User: The target is a bacterial histidine phosphatase family protein: MADDQPPSAPVVIYLTRHAEKNSGPDPALSERGLLRARNIATMLRRAGIAHIYATPFRRAHQTAEALALRMSLTVESYDPGAQAAFARHLLALGGNALVVGHTDTLPELISLLGGTPGMPFLETDFDRVYQLVVAADGLVTTTLLASLP
The starting nanobody, numbered sequentially along its chain: QVQLVESGGGLVQAGGSLRLSCAASGRTGSIFAMGWFRQAPGKEREFVAAILWFNGITYYADSVKGRFTISRDNAKNTVYLQMNSLKPEDTAVYYCAAEVYVGPSYEEVESYNYWGQGTQVTVSS

The predicted pose of the binder on its target:
């Protein structure tokens, strides 16, 4: 029996920590963080992003907002306490995504997606952008990129 | 676009209670936070309370803590402000607001992109 279904296009998921932030409870991005958020929007403008997710914190939403505005998308909140379900959701979507999370949550999420998180985050690591290419057969290729300050 | 309609204002004696409602419609999936602000005659619009849409975390102005409670009903896309132990200085037009494009802080008028028409609350002595 021949399988004549063409393979699905791979899904590309980009994951990054929120950018530099101010002090205080649920702080907004600092001026440096806003610059980095705009540079992330520039970096990903041609990546075919169809979905944008962030944890429900000001700094995480603001990190994604420049790209969201450029692409006429909304930033959708996700629960960092329910990452297994979120990973399954991302893999079922069928479109490329940007995900903004935190140093203490991203390594698990990357692993749940089949990627390789590499070295733990330092407190000052704001520029890591993980590119996960998820092939139709489930093979995941991880590339670590860097966003401009 | 998000549209907001407040209801529940009115006249109440000092010490009494009122419950305000704010029904949101339109593209409500984009809401990050909802807030209540108030404006007394001759004064600027001031923060009262806010609630994060996704997880329900709440914030209050110091002047209303312990007396006012903000809550939401996700299924109805509605936010409520329960106002207890009302004082004459609570007299104001109360406005519902929605934060879609995330601003600097939940207390800042500038963080809110969509506003209701306002509902009058009058507390008599």

Reply: All structures and binding effects here are computational predictions, with no experimental measurement behind them.

User: What happens with p.Val102Arg and p.Tyr106Glu in the binder's CDR3?

Reply: Predicted binding is greatly reduced. Val102 rests against the target's helical residues Arg58, His61 and Gln62, with backbone hydrogen bonds to Gln62 and Glu65, while Tyr106 only grazes Arg58. The variant cannot be placed reliably. A long, charged arginine may fit poorly in valine's niche, though either mutation could be responsible.

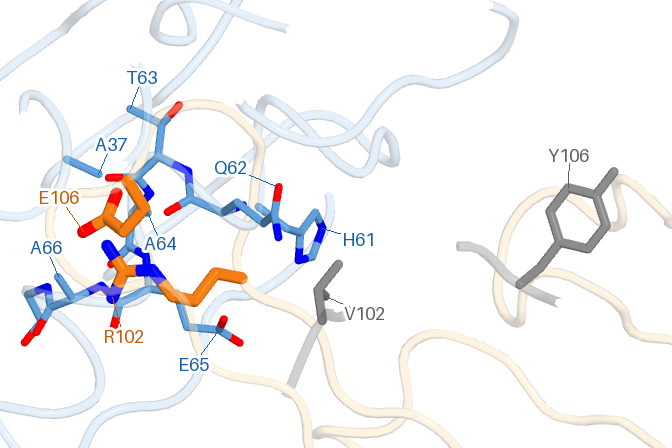
p.Val102Arg and p.Tyr106Glu laid onto the earlier pose near target His61, Gln62 and Glu65, with old side chains gray, new ones orange and target residues blue. The close-ups each come from a single predicted structure, whose polar contacts are dashed; only those that persist from model to model count as bonds in the text.

User: What about p.Ser30Ile in CDR1 with p.Tyr59Phe in CDR2?

Reply: The pair is strongly disfavored by the calculation. Ile30 lies against target Thr74, as serine does, but Phe59 gives up tyrosine's faint contact with target Asp26. Binder Tyr101 gains packing on target Glu65, while Val102 loses its backbone bond to target Gln62, which may be part of the cost.

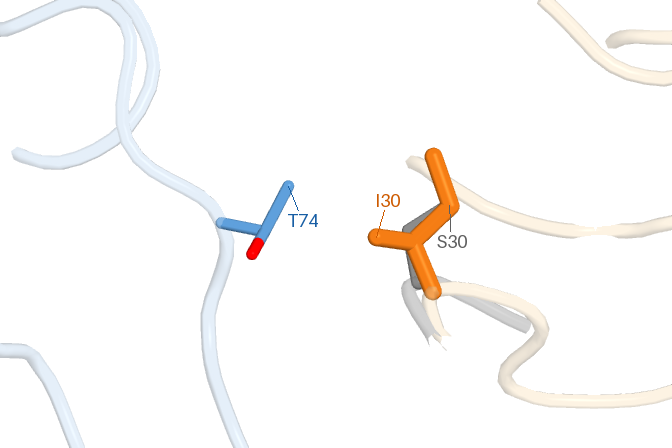
p.Ser30Ile beside target Thr74.

User: And p.Glu99Asp with p.Tyr106Phe, both in CDR3?

Reply: Predicted affinity falls sharply, and no dependable binding arrangement emerges. Glu99 forms a salt bridge with target Arg58. Aspartate keeps the charge but is one carbon shorter, so it may not reach. The simultaneous removal of Tyr106's hydroxyl leaves the cause uncertain.

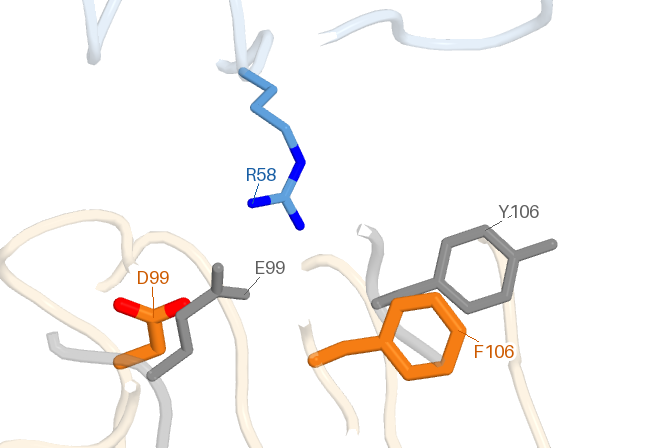
p.Glu99Asp and p.Tyr106Phe with target Arg58.

User: How does p.Val102Lys fare alongside p.Ser105Gln in CDR3?

Reply: It is far inferior by the score, with no trustworthy placement. Ser105 only brushes target Arg58, so Val102 has more to lose. Like arginine, lysine replaces a compact hydrophobic group with a long positive one, plausibly unwelcome beside Arg58.

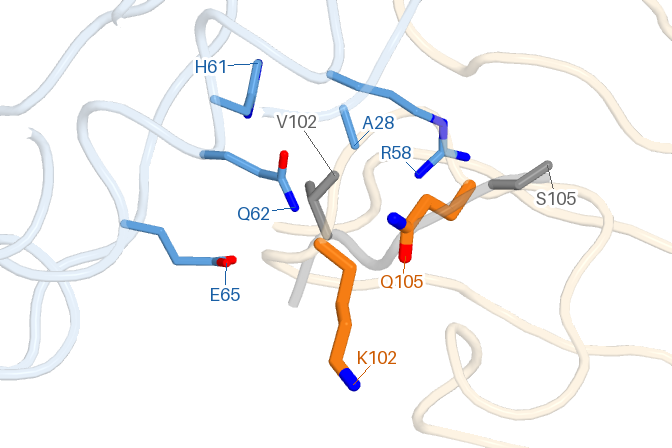
p.Val102Lys and p.Ser105Gln laid onto the earlier pose near target Arg58, His61, Gln62 and Glu65.

User: What do p.Gly103Thr and p.Ser105Asp do in that loop?

Reply: They are predicted to be very damaging. Gly103 hydrogen-bonds through its backbone to target Arg58, and the variant's position is too uncertain to assign contacts. Glycine permits backbone angles that branched threonine resists, so the loop may be distorted, although Asp105 could also contribute.

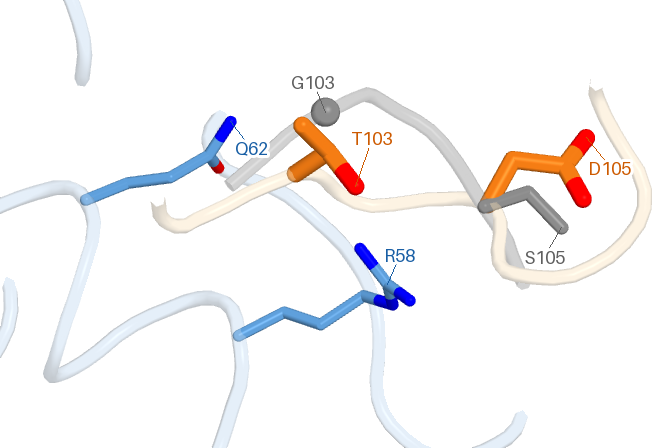
p.Gly103Thr and p.Ser105Asp laid onto the earlier pose near target Arg58 and Gln62.

User: What about p.Ile57Lys alone, in CDR2?

Reply: Predicted binding is improved, and this becomes the working design. Neither isoleucine nor lysine at binder position 57 touches the target consistently, so direct contacts do not explain the gain. Lysine may simply suit a position facing solvent.

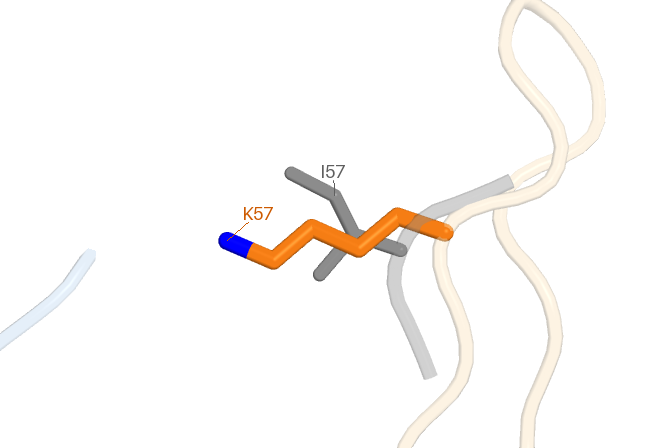
p.Ile57Lys, with no target residue close enough to draw.

User: With Lys57 in place, what follows from p.Phe54Ile in CDR2 and p.Pro104Tyr in CDR3?

Reply: Predicted affinity drops steeply, and the complex has no reliable arrangement. Phe54 lies across target loop residues Pro56, Ser77, Tyr78 and Asp79, a patch that isoleucine probably covers less well than a flat ring. Pro104 only skims target Ala28 and Arg58, but its rigidity may help shape CDR3.

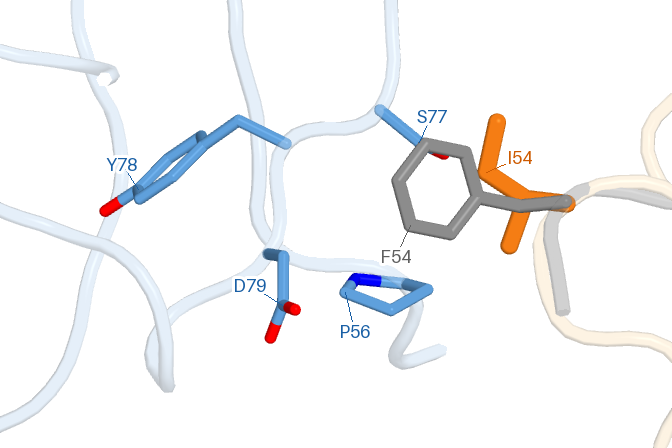
p.Phe54Ile laid onto the earlier pose near target Pro56, Ser77, Tyr78 and Asp79.

User: And p.Phe32Asp in CDR1 together with p.Val102Gln?

Reply: The calculation heavily disfavors them and finds no convincing placement. Phe32 nestles against target Pro56, Phe57, Arg58 and His61, and Val102 sits along the adjoining helix. Both hydrophobic side chains become polar at once, probably sacrificing packing and adding groups that are costly to bury.

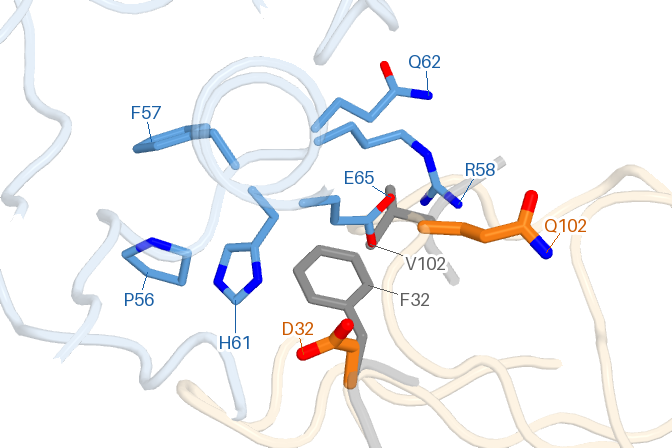
p.Phe32Asp and p.Val102Gln laid onto the earlier pose near target Pro56, Phe57, Arg58, His61 and Gln62.

User: What is the effect of p.Glu99Gln with p.Ser111Trp in CDR3?

Reply: Predicted binding is much reduced, with the nanobody's position unresolved. Glutamine has glutamate's length but lacks the charge for the salt bridge to target Arg58. Tryptophan also adds bulk where Ser111 hardly meets that arginine. Together with the aspartate design, this suggests that both reach and charge matter at 99, though neither design isolates it.

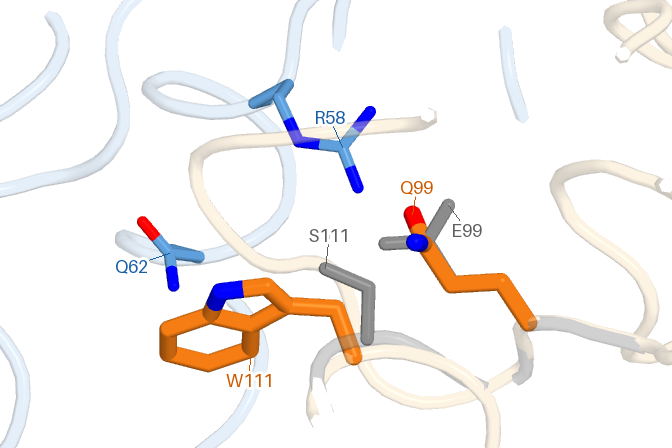
p.Glu99Gln and p.Ser111Trp laid onto the earlier pose near target Arg58 and Gln62.

User: How does p.Ser105Asn do by itself?

Reply: It is inferior to the working design by the score. Asparagine, like serine, makes only glancing contact with target Arg58. Elsewhere, a hydrogen bond that the working design has between binder Arg27 in CDR1 and target Thr74 disappears, so the effect may be indirect.

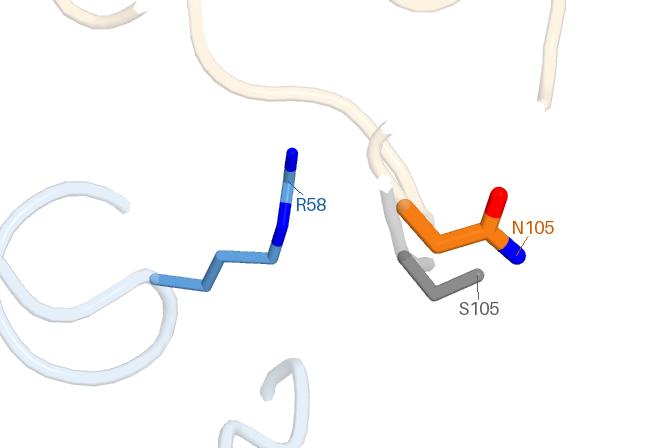
p.Ser105Asn near target Arg58.

User: What about p.Ser105Val with p.Tyr106Met?

Reply: This combination is predicted to be highly damaging. Both positions remain at the fringe of target Arg58, so the nonpolar replacements gain no packing. The contacts do not account for so large a drop.

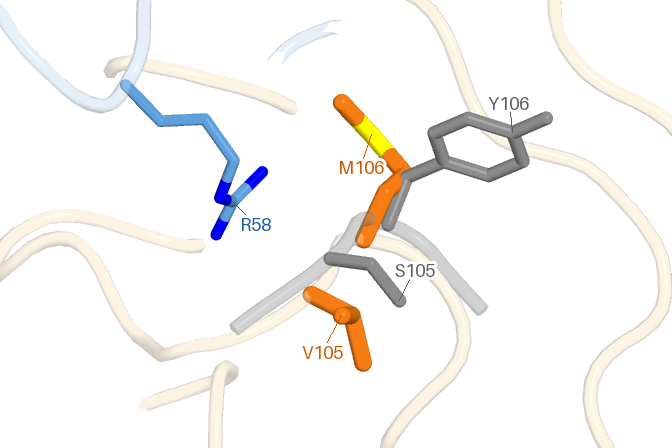
p.Ser105Val and p.Tyr106Met near target Arg58.

User: And p.Asn55Gly with p.Lys57Gly in CDR2?

Reply: Predicted affinity falls a long way. Asn55's light touch on target Pro56 vanishes, binder position 57 still has no lasting contact, and Val102 stops packing against target Glu65. Two extra glycines may make the loop carrying Phe54 too flexible.

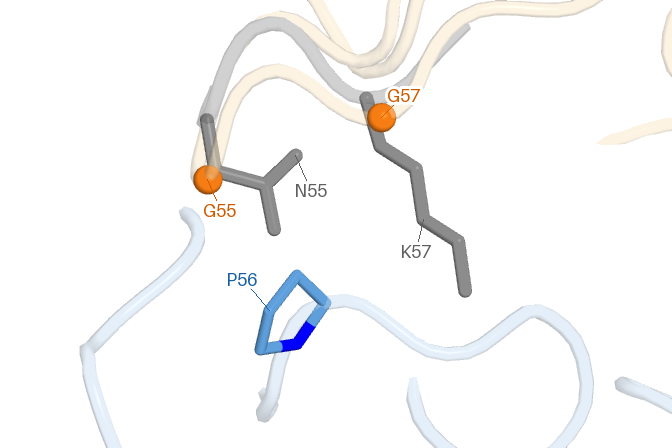
p.Asn55Gly and p.Lys57Gly near target Pro56.

User: What comes of p.Ser30His in CDR1 and p.Val100Arg in CDR3?

Reply: They are strongly disfavored by the calculation. His30 packs against target Thr74 and hydrogen-bonds to it, where serine now barely reaches. Arg100 grazes target Glu65, as valine does, and also Thr74, without forming a salt bridge. Meanwhile, binder Arg27 loses its bond to Thr74 and Val102 its packing on Glu65, so the new contacts may merely displace existing ones.

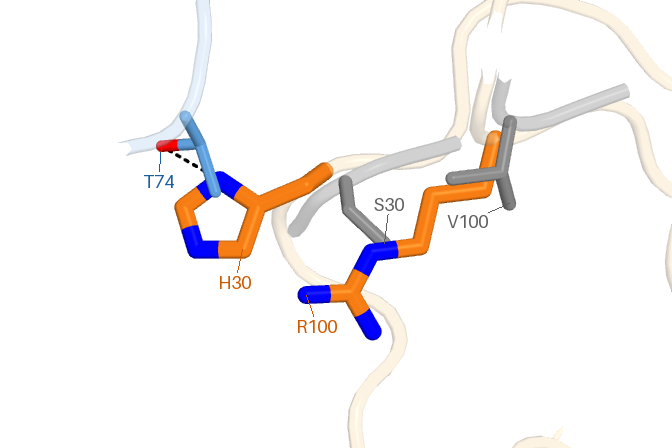
p.Ser30His and p.Val100Arg near target Thr74.

User: How about p.Asn55Phe with p.Ser105Asp?

Reply: The design is much inferior by the score. Phe55 turns a faint contact into packing against target Pro56 and Asp79, while Asp105 stays peripheral to target Arg58 and forms no salt bridge. The contacts leave the loss unexplained, and a larger footprint is evidently not enough.

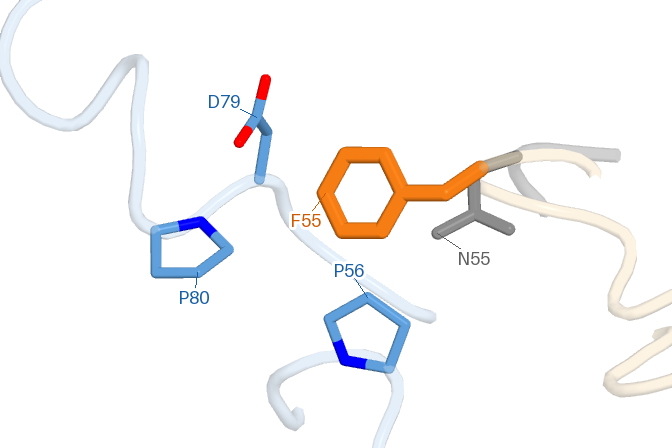
p.Asn55Phe near target Pro56, Asp79 and Pro80.

User: What about p.Gly29Gln in CDR1 with p.Tyr106Ile?

Reply: Predicted binding is reduced. Gln29 loses glycine's slight contact with target Thr74, and Ile106, like tyrosine, only brushes target Arg58. Binder Arg27's bond to Thr74 also goes, perhaps because replacing a nearby glycine reshapes CDR1.

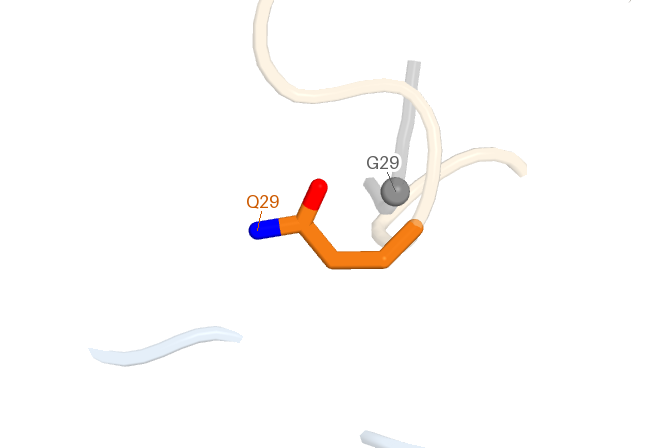
p.Gly29Gln, with no target residue close enough to draw.

User: What does p.Tyr101Arg do alone in CDR3?

Reply: Predicted affinity falls markedly. Arginine keeps tyrosine's packing against target Leu69 and adds a salt bridge to target Glu65. However, neighboring Val102 loses its backbone bond to target Gln62 and its packing on Glu65, and binder Arg27 lets go of target Thr74. Forming the salt bridge may pull CDR3 out of its seat on the helix.

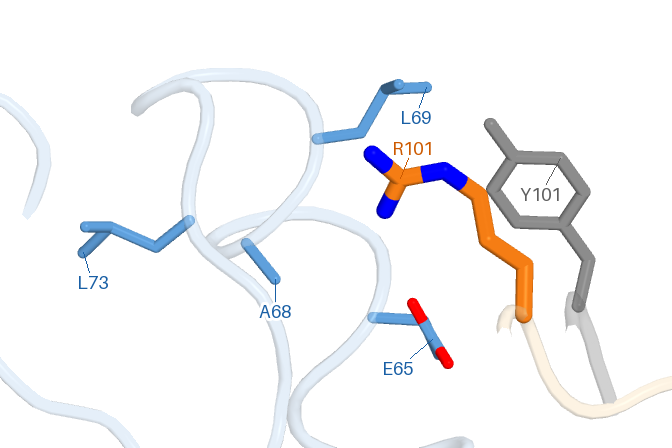
p.Tyr101Arg near target Glu65, Ala68, Leu69 and Leu73.

User: And p.Leu52Asn in CDR2 with p.Tyr101His?

Reply: The pair is predicted to be advantageous and joins Lys57 in the working design. Leu52 scarcely touches target Pro56, whereas asparagine hydrogen-bonds to its backbone. His101 trades packing on target Leu69 for a hydrogen bond to target Glu65. Binder Gly103 gains a backbone bond to target Gln62, and Tyr106 now packs against and hydrogen-bonds to target Asp26. These gains seem to outweigh losing the Arg27 bond to Thr74 and Val102's packing on Glu65, but neither mutation can be credited alone.

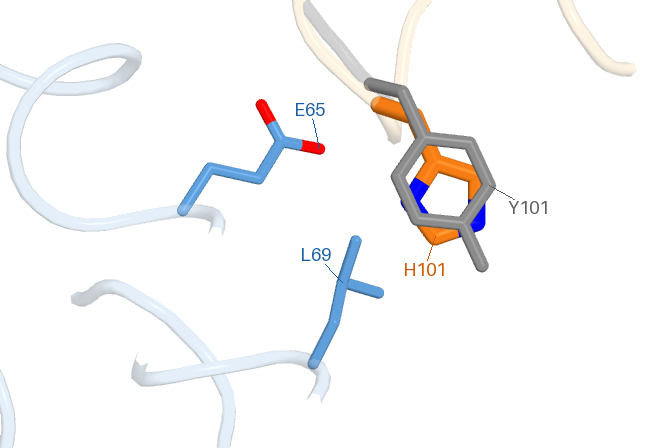
p.Tyr101His near target Glu65 and Leu69.

User: From there, what about p.Asn55Ser with p.His101Leu?

Reply: The calculation favors them, and both are carried forward. Asn55 now packs against target Pro56, and the smaller serine preserves that contact. Leu101 gives up the hydrogen bond to target Glu65 and packs against target Leu69. Pairing two leucines may be worth more than a polar bond that competes with water, though Ser55 could share the credit.

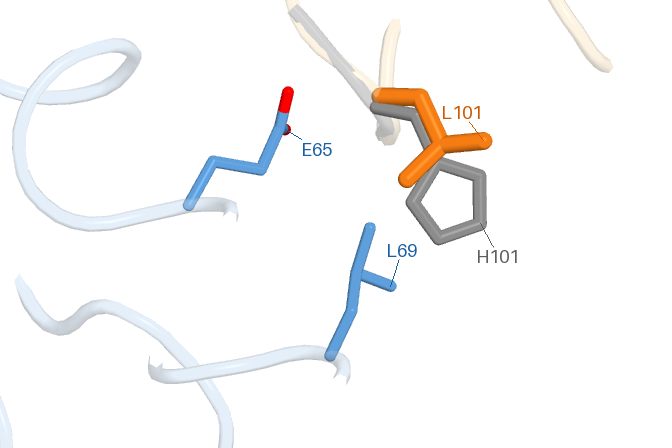
p.His101Leu near target Glu65 and Leu69.

User: Which design is best overall, and what does this target want from a binder?

Reply: The best carries p.Leu52Asn, p.Asn55Ser, p.Ile57Lys and p.Tyr101Leu. Its predicted binding is greatly improved over the start, and its interface is modelled with confidence.

Its sequence is: QVQLVESGGGLVQAGGSLRLSCAASGRTGSIFAMGWFRQAPGKEREFVAAINWFSGKTYYADSVKGRFTISRDNAKNTVYLQMNSLKPEDTAVYYCAAEVLVGPSYEEVESYNYWGQGTQVTVSS

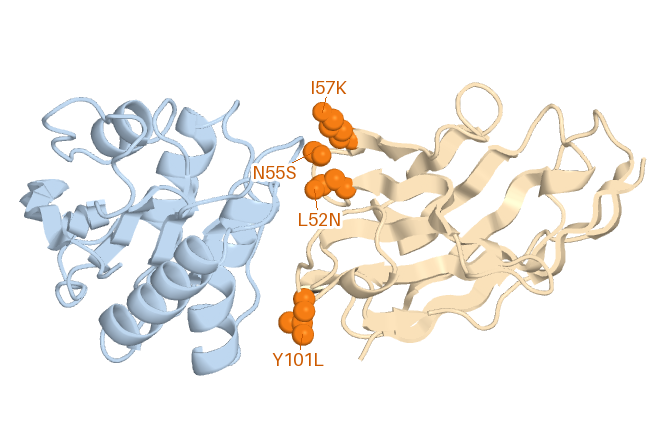
The whole final complex, with the target pale blue, the binder pale orange and side chains that differ from the start as orange spheres.

The predictions favor a CDR3 fitted closely to the target's helix. Binder Glu99 supplies a long acidic side chain for target Arg58. Compact Val102 packs against Arg58 and Gln62 and makes backbone bonds to Gln62 and Glu65, Gly103 bonds to Arg58, and hydrophobic Leu101 meets Leu69.

Around this core, they favor aromatic rings at binder position 32, against target Phe57, Arg58 and His61, and at 54, across target Pro56 and Ser77 to Asp79. Small polar residues at binder positions 52 and 55 suit target Pro56, with lysine at 57 away from the contact. At the edges, binder Arg27 hydrogen-bonds to target Thr74 and Tyr106 to target Asp26.

They disfavor arginine at 101 and asparagine at 105, each examined alone. On the weaker evidence of paired mutations, they also argue against long polar or charged residues at 102, shortening or neutralizing Glu99, replacing Gly103 or either phenylalanine, and adding glycines to CDR2. Above all, the predictions favor preserving the core's packing and backbone bonds over adding a contact that disturbs them.